Interviewer: The target is the sucrose-phosphatase C-terminal domain-containing protein from an Anaerolineales bacterium.

Target sequence: MMKEQCRQEILDLHRFFEEWFAGRLPESDEAFARATVALGEAFVLVSPNGRLTDRHTLMNGLRGEHNGRSHFRIWIEKFQLQQQQGDIAIATYEEWQEIGDTVTSRQSTAVFQQDFATPNGVKWLHVHETWIE

Starting binder: MMDLPDDEVADRLAAATVDEFKYLYLTPELDRLERRAKRGSSPEAKRLARVIDEILDKYGARFATF

The two are predicted to dock like this:
Amino acid sequence: MMKEQCRQEILDLHRFFEEWFAGRLPESDEAFARATVALGEAFVLVSPNGRLTDRHTLMNGLRGEHNGRSHFRIWIEKFQLQQQQGDIAIATYEEWQEIGDTVTSRQSTAVFQQDFATPNGVKWLHVHETWIE
Amino acid sequence: MMDLPDDEVADRLAAATVDEFKYLYLTPELDRLERRAKRGSSPEAKRLARVIDEILDKYGARFATF
């Protein structure tokens, strides 16, 4: 079911990011591939400041952030599947982060496409974030 | 930093380490400072907007999260 595939992919990828940024994974292309294989070739991120980042630029940037965030946690709340049409799904969730003494949260919208070659059977097409203040 | 004038913010950002800027980027405060600078018309506001743009052009993808 695509709803549970999206839920699991959101949870799994954010667990990967937490481990990668905290330096709990090897600094290698093999370890980082968990992120790159999950993103569609035309993936775009819209950050809370409104800037768009394409897949290539994003993956290169994040590859360099290994072990760059001490005392860092990410967790997900309020997952919902908002729409499903054919092999495309739109999901929303809250991404919460703790870095040092600071806690932040974002409302995220993610677009997924079914792709059985990916770890959870869905690939990321687009994410749009806004700050929750 | 939102309680500081634009030219003092620009000075602090220009002197900031990569780590200091990263931790600012990971909170809403940098976005608030950018919005303030872009809404202003003074030379100080324009300078602050340029400093923020330059740092984001250089490091923004590295600091992006989702």

Designer: All structures and binding outcomes here are computed predictions, not laboratory measurements.

Interviewer: The first variant makes the binder edits Tyr25Trp and Asp53Ala. Tyr25, in helix 2, grazes target Ser47, Asn49 and Trp131, while Asp53, in helix 4, forms a salt bridge with target Arg51. What happens?

Designer: The pair is predicted to be harmless but no better, so the starting design remains the baseline, the best so far on which each variant builds. Trp25 rests against target Ser47 and Asn49, and Ala53 loses the bridge. The effects may cancel, or both may be small.

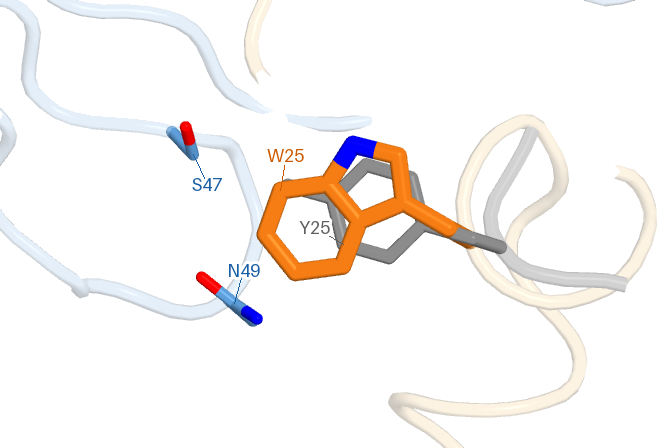
Tyr25Trp beside target Ser47 and Asn49, with the old side chain gray, the new one orange and target residues blue. Throughout, dashed lines are the polar contacts of just the one model drawn; the text goes by what most predictions agree on, which may be fewer bonds.

Interviewer: What about Asp31Ser with Asp53Thr? Asp31, in helix 3, lies against target Asn49 and hydrogen-bonds to its backbone and to target Trp131.

Designer: That is expected to neither help nor hurt. Ser31 keeps only the Trp131 bond, and Thr53 just brushes target Arg51. The Asp53 bridge again looks dispensable.

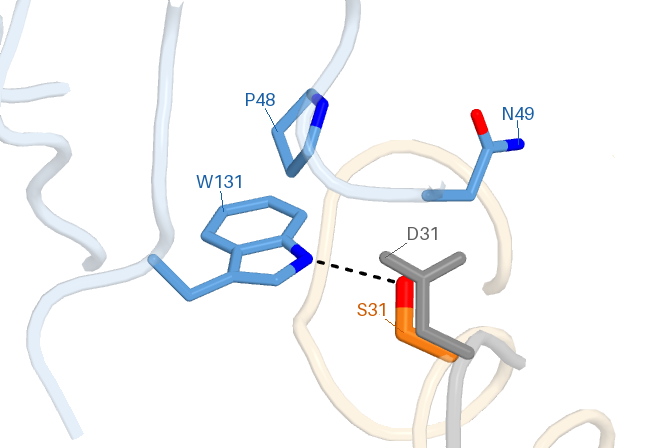
Asp31Ser with target Pro48, Asn49 and Trp131.

Interviewer: And Arg35Tyr with Ala61Tyr? Arg35, in helix 3, skims target Glu133, and Ala61, in helix 4, touches target Thr57.

Designer: The variant ties with the baseline in silico. Tyr35 finds no lasting partner. Tyr61 reaches target Thr57 and Gly61, but binder Arg62 loses packing nearby, perhaps offsetting the gain.

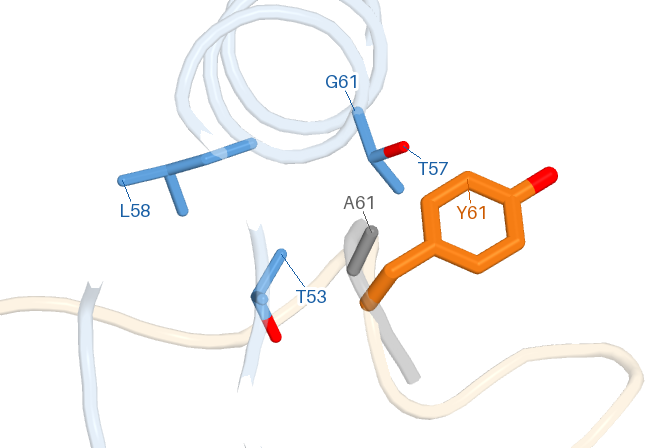
Ala61Tyr with target Thr53, Thr57, Leu58 and Gly61.

Interviewer: Next come Leu26Thr and Arg32Pro. Leu26, in helix 2, leans on target Arg69, and Arg32, in helix 3, pairs with target Glu133.

Designer: Together they are predicted to be very harmful. Thr26 touches target Ile99 instead, and Pro32 loses the salt bridge. Proline lacks the backbone hydrogen that helices use for bonding, so it may disturb helix 3, though either edit could be responsible.

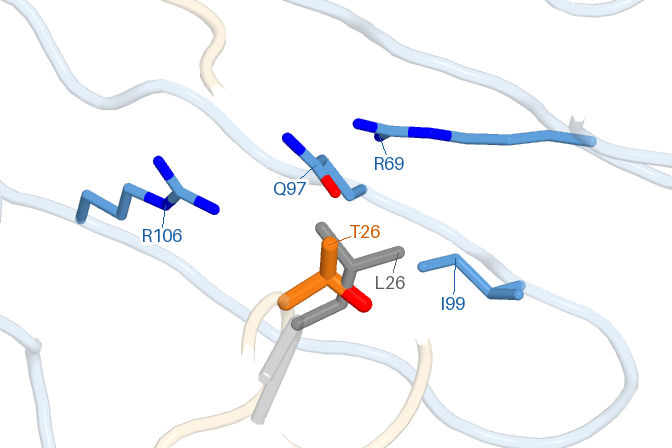
Leu26Thr with target Arg69, Gln97, Ile99 and Arg106.

Interviewer: How about Thr27Ile with Phe66Leu? Thr27, in helix 2, lightly touches target Thr102, Thr104 and Trp131. Phe66 ends the binder's tail in a pocket of target Leu13, Phe17, Leu39, Phe43, Leu45, Leu58, Trp124 and Val127, its backbone bonding to His14 and Glu129.

Designer: This underperforms badly in silico, and the binder cannot be placed reliably, so there are no new contacts to read. Leucine may fit the pocket poorly, or isoleucine may crowd the target near helix 2.

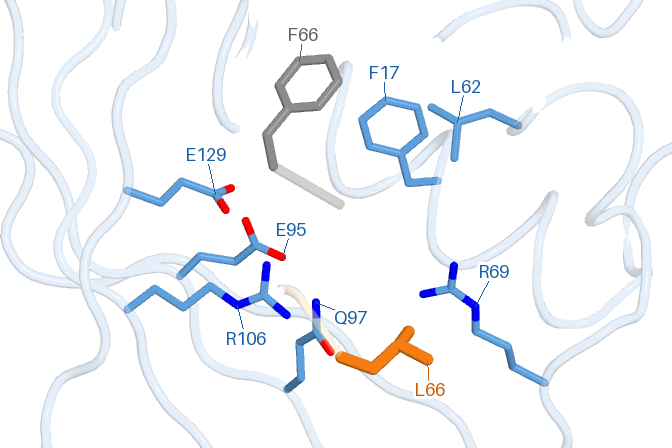
Phe66Leu laid onto the baseline's pose, with target Phe17, Leu62, Arg69 and Glu129.

Interviewer: What do Asp31Leu and Ala64Met do? Asp31 bonds to target Asn49 and Trp131, while Ala64, in the tail, scarcely reaches target Leu45, Leu58, Leu62 and Arg69.

Designer: They are predicted to be harmless, without benefit. Met64 settles against target Leu45, Thr53 and Leu58. Leu31 touches target Pro48 and Asn49, but its side chain cannot hydrogen-bond. Added nonpolar contact may balance lost polar contact.

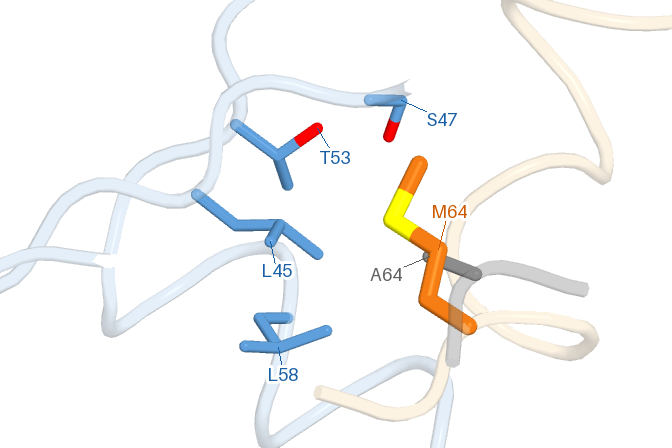
Ala64Met with target Leu45, Ser47, Thr53 and Leu58.

Interviewer: Take Arg32Glu with Ala61Met. The old residues meet target Glu133 and Thr57, respectively.

Designer: That combination is expected to hurt. Met61 adds contact with target Thr53, but Glu32 has no stable partner, and binder Pro28 slips off Glu133. Placing an acid near that target acid is a plausible cause, although the methionine may contribute.

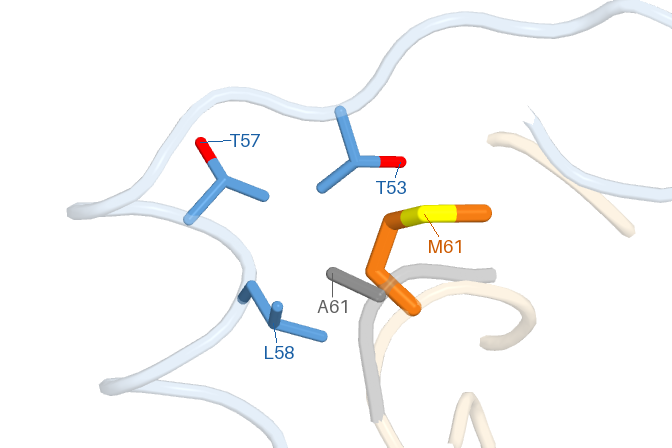
Ala61Met with target Thr53, Thr57 and Leu58.

Interviewer: And Tyr23Trp with Pro28Ile? Tyr23, in helix 2, rests on target Ile99. Pro28, in the following loop, lies against target Trp131 and Glu133.

Designer: These are predicted to be severely harmful, leaving no trustworthy arrangement of the complex. Tryptophan may be too bulky, or the loop may suffer when isoleucine replaces proline, but there are no contacts to settle it.

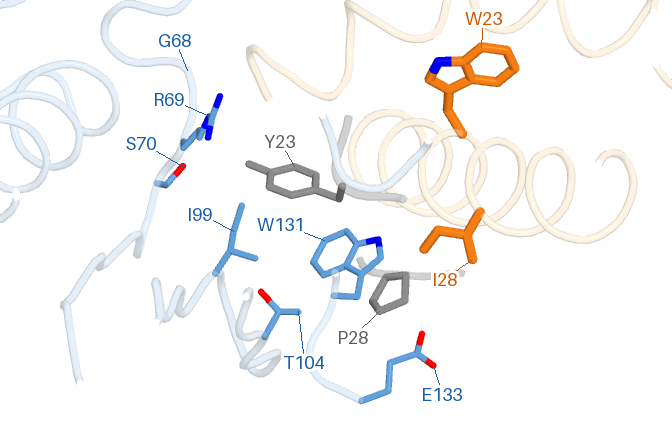
Tyr23Trp and Pro28Ile laid onto the baseline's pose, with target Arg69, Ile99, Trp131 and Glu133.

Interviewer: What about Glu34Ala with Ala61Val? Glu34, in helix 3, makes a salt bridge to target Arg51, and Ala61 sits on target Thr57.

Designer: The variant underperforms in silico. Val61 adds target Thr53, but the bridge disappears, and binder Asp31 loses its hydrogen bond to target Trp131. Removing a negative charge beside Arg51 may cost more than valine returns.

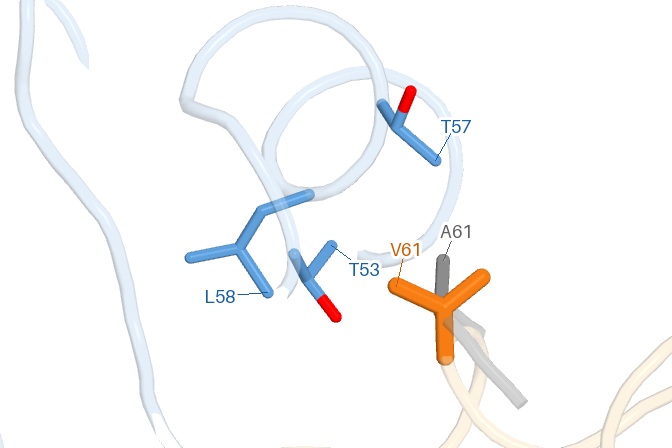
Ala61Val with target Thr53, Thr57 and Leu58.

Interviewer: Now consider Ala14Arg and Phe66Met. Ala14, in helix 1, has no regular contact with the target, while Phe66 occupies the hydrophobic pocket.

Designer: This outperforms the starting design in silico and becomes the baseline. Met66 keeps most pocket contacts, dropping target Leu45 and Leu58, and its backbone bonds to target His14 and Tyr93. Binder Arg35 also gains a bridge to target Glu133. Flexible methionine may fit more comfortably than a rigid ring. Arg14 stays off the interface, but could contribute through charge or helix stability.

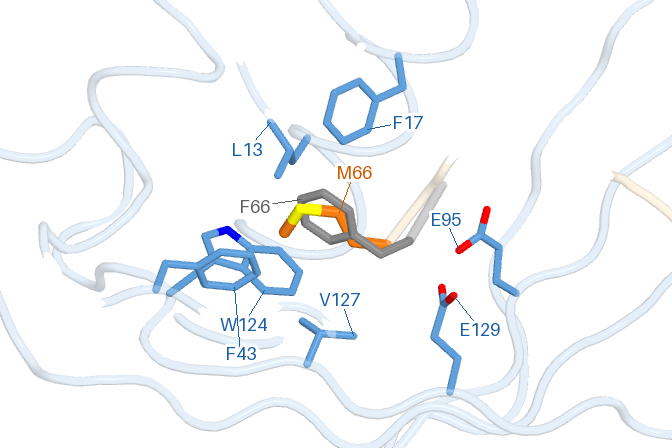
Phe66Met with target Leu13, Phe17, Phe43, Trp124 and Val127.

Interviewer: On that baseline, what do Ala10Val and Leu56Phe do? Ala10, in helix 1, has no target partner, and Leu56, in helix 4, lies along target Arg51.

Designer: They are expected to make little difference, and neither is kept. Val10 remains out of contact. Phe56 adds target Asn49, so touching more of this polar patch seems insufficient by itself.

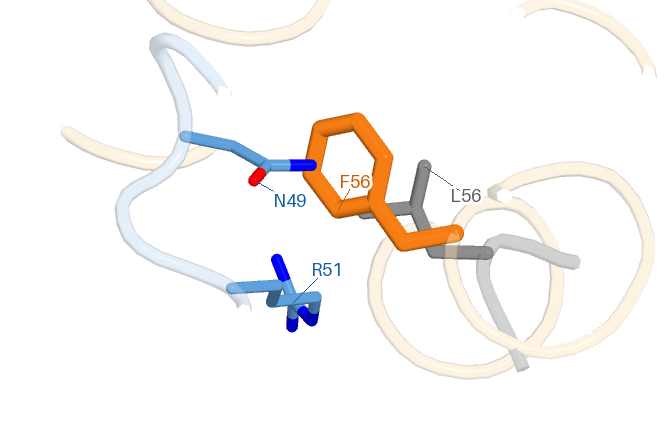
Leu56Phe with target Asn49 and Arg51.

Interviewer: How about Pro28Arg with Ala64Ile? Pro28 contacts target Trp131 and Glu133, and Ala64 only skims the patch around target Leu45 and Leu58.

Designer: The pair is predicted to be helpful, and both join the baseline. Arg28 lies against target Thr104 and Trp131 and bridges to Glu133, which binder Arg32 and Arg35 release. Ile64 meets target Leu45, Thr53 and Leu58, with a backbone bond to Arg69. Arginine plausibly suits an aromatic ring beside an acid, while isoleucine fills space that alanine leaves open. Neither can take sole credit.

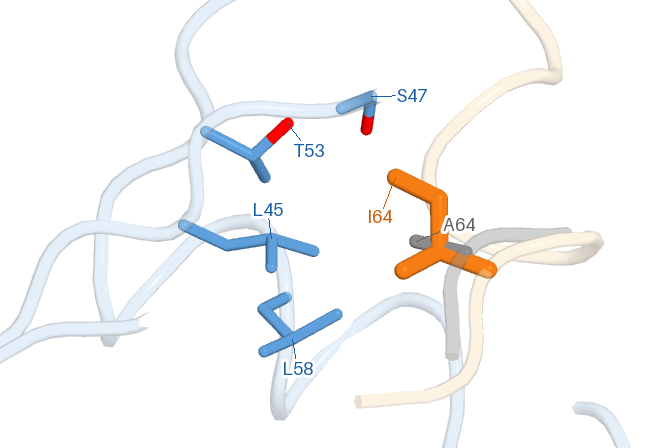
Ala64Ile with target Leu45, Ser47, Thr53 and Leu58.

Interviewer: Next are Arg28Ile and Arg62Tyr. Arg28 has the contacts just described. Arg62, in helix 4, touches target Gly61, bridges to Glu65 and bonds through its backbone to Arg69.

Designer: They are expected to hurt greatly. Both replacements keep their packing but lose their salt bridges. Binder Arg32 and Arg35 return to target Glu133 without rescuing the variant, suggesting that positive charge matters specifically at position 28, 62 or both.

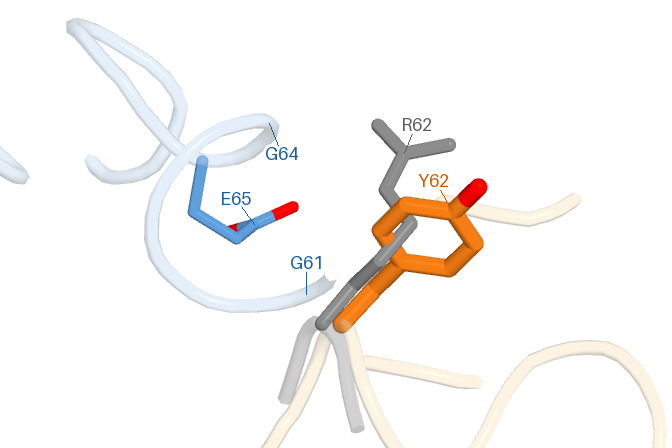
Arg62Tyr with target Gly61, Gly64 and Glu65.

Interviewer: And Lys22Ala with Ala61Met? Lys22, in helix 2, bridges to target Glu65 and bonds to the backbone of target Gly68. Ala61 still touches target Thr57.

Designer: This underperforms by a wide margin in silico. Ala22 loses those interactions, Met61 meets target Leu58 and Gly61, and binder Leu26 comes away from target Arg69 and Phe72. The lysine may anchor helix 2, though both variants containing Met61 fare poorly, so it may share the blame.

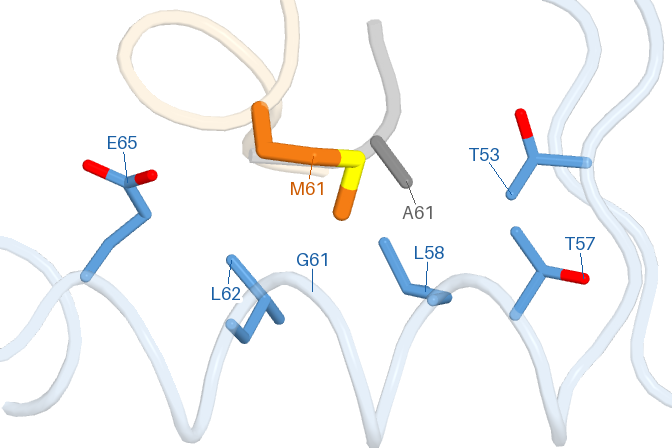
Ala61Met with target Thr57, Leu58, Gly61 and Glu65.

Interviewer: What about Asp31Asn and Asp57Ala? In this baseline, Asp31 touches and hydrogen-bonds to target Trp131, and Asp57, in helix 4, pairs with target Arg51.

Designer: Removing both acids is predicted to be very harmful. Asn31 touches Trp131 without the bond, and Ala57 loses its bridge. Since earlier variants tolerate serine or leucine at 31, the likelier cause is losing Asp57, or the combined loss of charge.

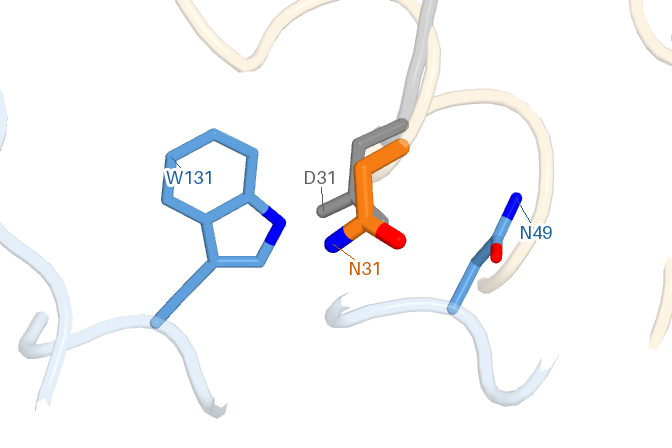
Asp31Asn with target Asn49 and Trp131.

Interviewer: Then Phe21Leu with Ala61Gln? Phe21, in helix 2, makes no sustained target contact, and Ala61 rests on target Thr57.

Designer: These are expected to help, and the variant becomes the baseline. Gln61 spans target Thr57 and Gly61, while binder Thr65 gains a bond to target Arg69 and binder Met66 reaches target Leu58. Glutamine's polar tip may suit this spot, but tyrosine touches the same residues without a gain, so those contacts explain little. Leu21, still off the interface, could act through the binder's own packing.

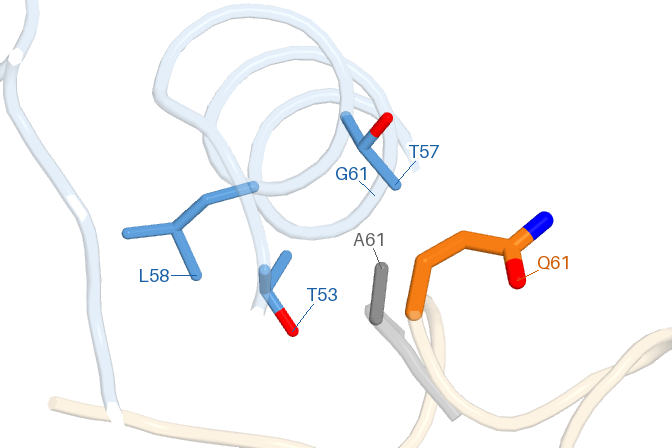
Ala61Gln with target Thr53, Thr57, Leu58 and Gly61.

Interviewer: How do Lys22Arg and Met66Lys fare? Lys22 holds target Glu65 and Gly68, and Met66 sits in the hydrophobic pocket.

Designer: They underperform drastically in silico, with no dependable placement of the binder. Burying lysine's charge among nonpolar side chains is the likely problem, though arginine's broader tip could also fit poorly at 22.

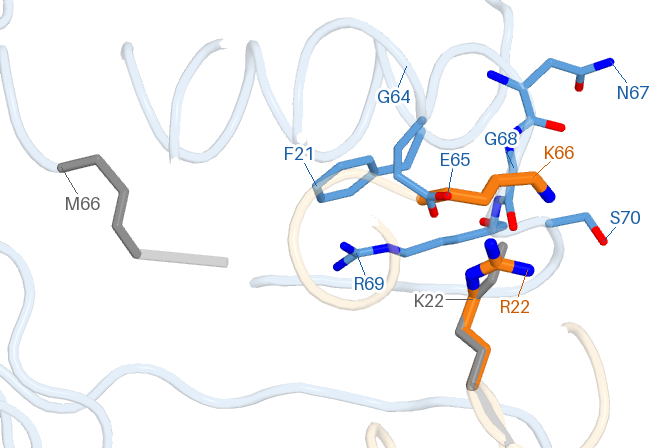
Met66Lys and Lys22Arg laid onto the baseline's pose, with target Phe21, Glu65, Gly68 and Arg69.

Interviewer: And Glu34Lys with Phe63Ile? Glu34 now only brushes target Asn49 and Arg51. Phe63, in helix 4, bonds through its backbone to target Arg69.

Designer: The pair is expected to hurt a great deal. Lys34 puts a positive charge beside Arg51, Ile63 loses the backbone bond, and binder Asp31 leaves target Trp131. Repulsion may displace helix 3, while branched isoleucine may distort the end of helix 4.

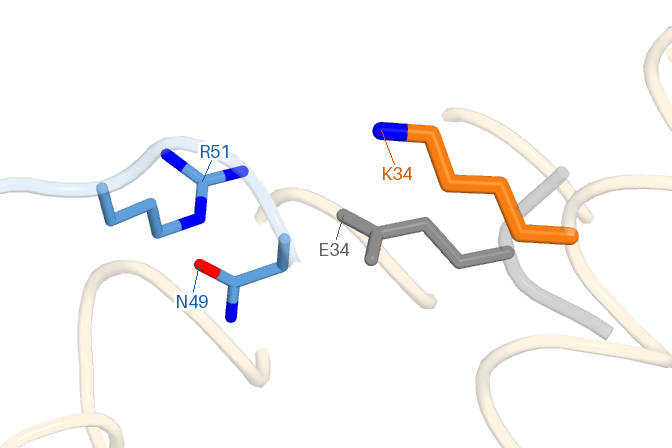
Glu34Lys with target Asn49 and Arg51.

Interviewer: What about Tyr23Phe with Leu26Glu? Tyr23 contacts target Ile99, and Leu26 nestles among target Arg69, Phe72 and Ile99.

Designer: That is predicted to be strongly harmful. Phe23 loses Ile99. Glu26 gains a salt bridge to Arg69 but leaves Phe72, and binder Ile64 and Thr65 lose their bonds to Arg69. The new acid may draw that arginine away from the tail, though the missing tyrosine hydroxyl could matter too.

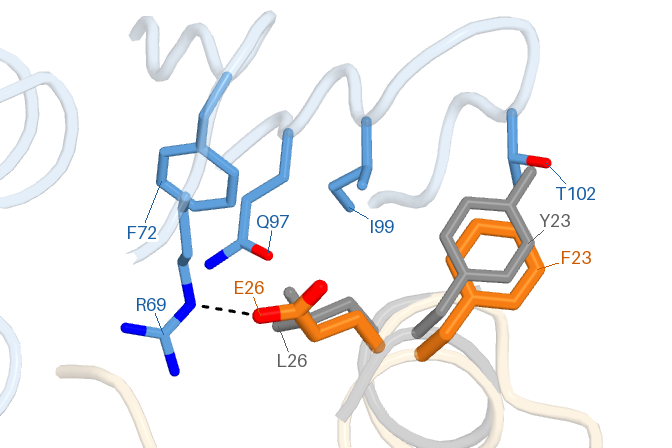
Leu26Glu and Tyr23Phe with target Arg69, Phe72, Gln97, Ile99 and Thr102.

Interviewer: Which design is best overall?

Designer: The one carrying Ala14Arg, Phe21Leu, Pro28Arg, Ala61Gln, Ala64Ile and Phe66Met. It far outperforms the start in silico, with a confidently predicted interface.

Final binder: MMDLPDDEVADRLRAATVDELKYLYLTRELDRLERRAKRGSSPEAKRLARVIDEILDKYGQRFITM

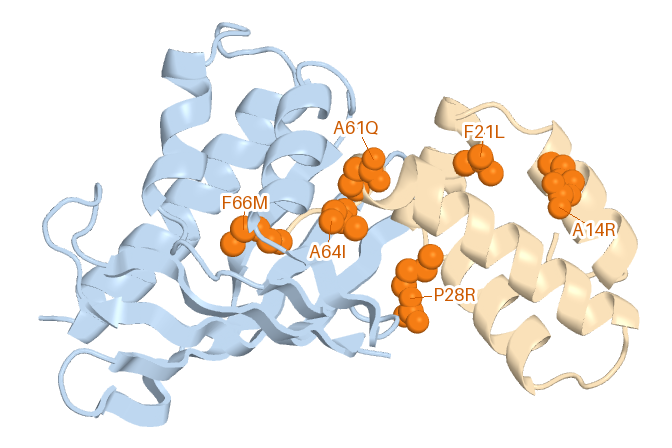
The whole final complex, with the target pale blue, the binder pale orange and side chains that differ from the start as orange spheres.

Interviewer: So what does this target want from a binder?

Designer: The predictions favor a nonpolar tail, with methionine at binder position 66 in the pocket around target Phe17 and Trp124, and isoleucine at 64 against target Thr53 and Leu58. They also favor positive side chains facing the target's acids: Lys22 and Arg62 at Glu65, and Arg28 at Glu133. Binder Tyr23 and Leu26 cover target Ile99, while positions 62 to 65 hydrogen-bond to target Arg69, mostly through the backbone. Glutamine is the preferred residue at 61, and the acids at 34 and 57 seem more valuable near target Arg51 than the one at 53.

The predictions disfavor a charge in the pocket, lysine at 34, an acid at 26, and proline or glutamate at 32. Extra contact alone often brings no gain. Because every edit comes paired with another, each single-position preference remains an inference.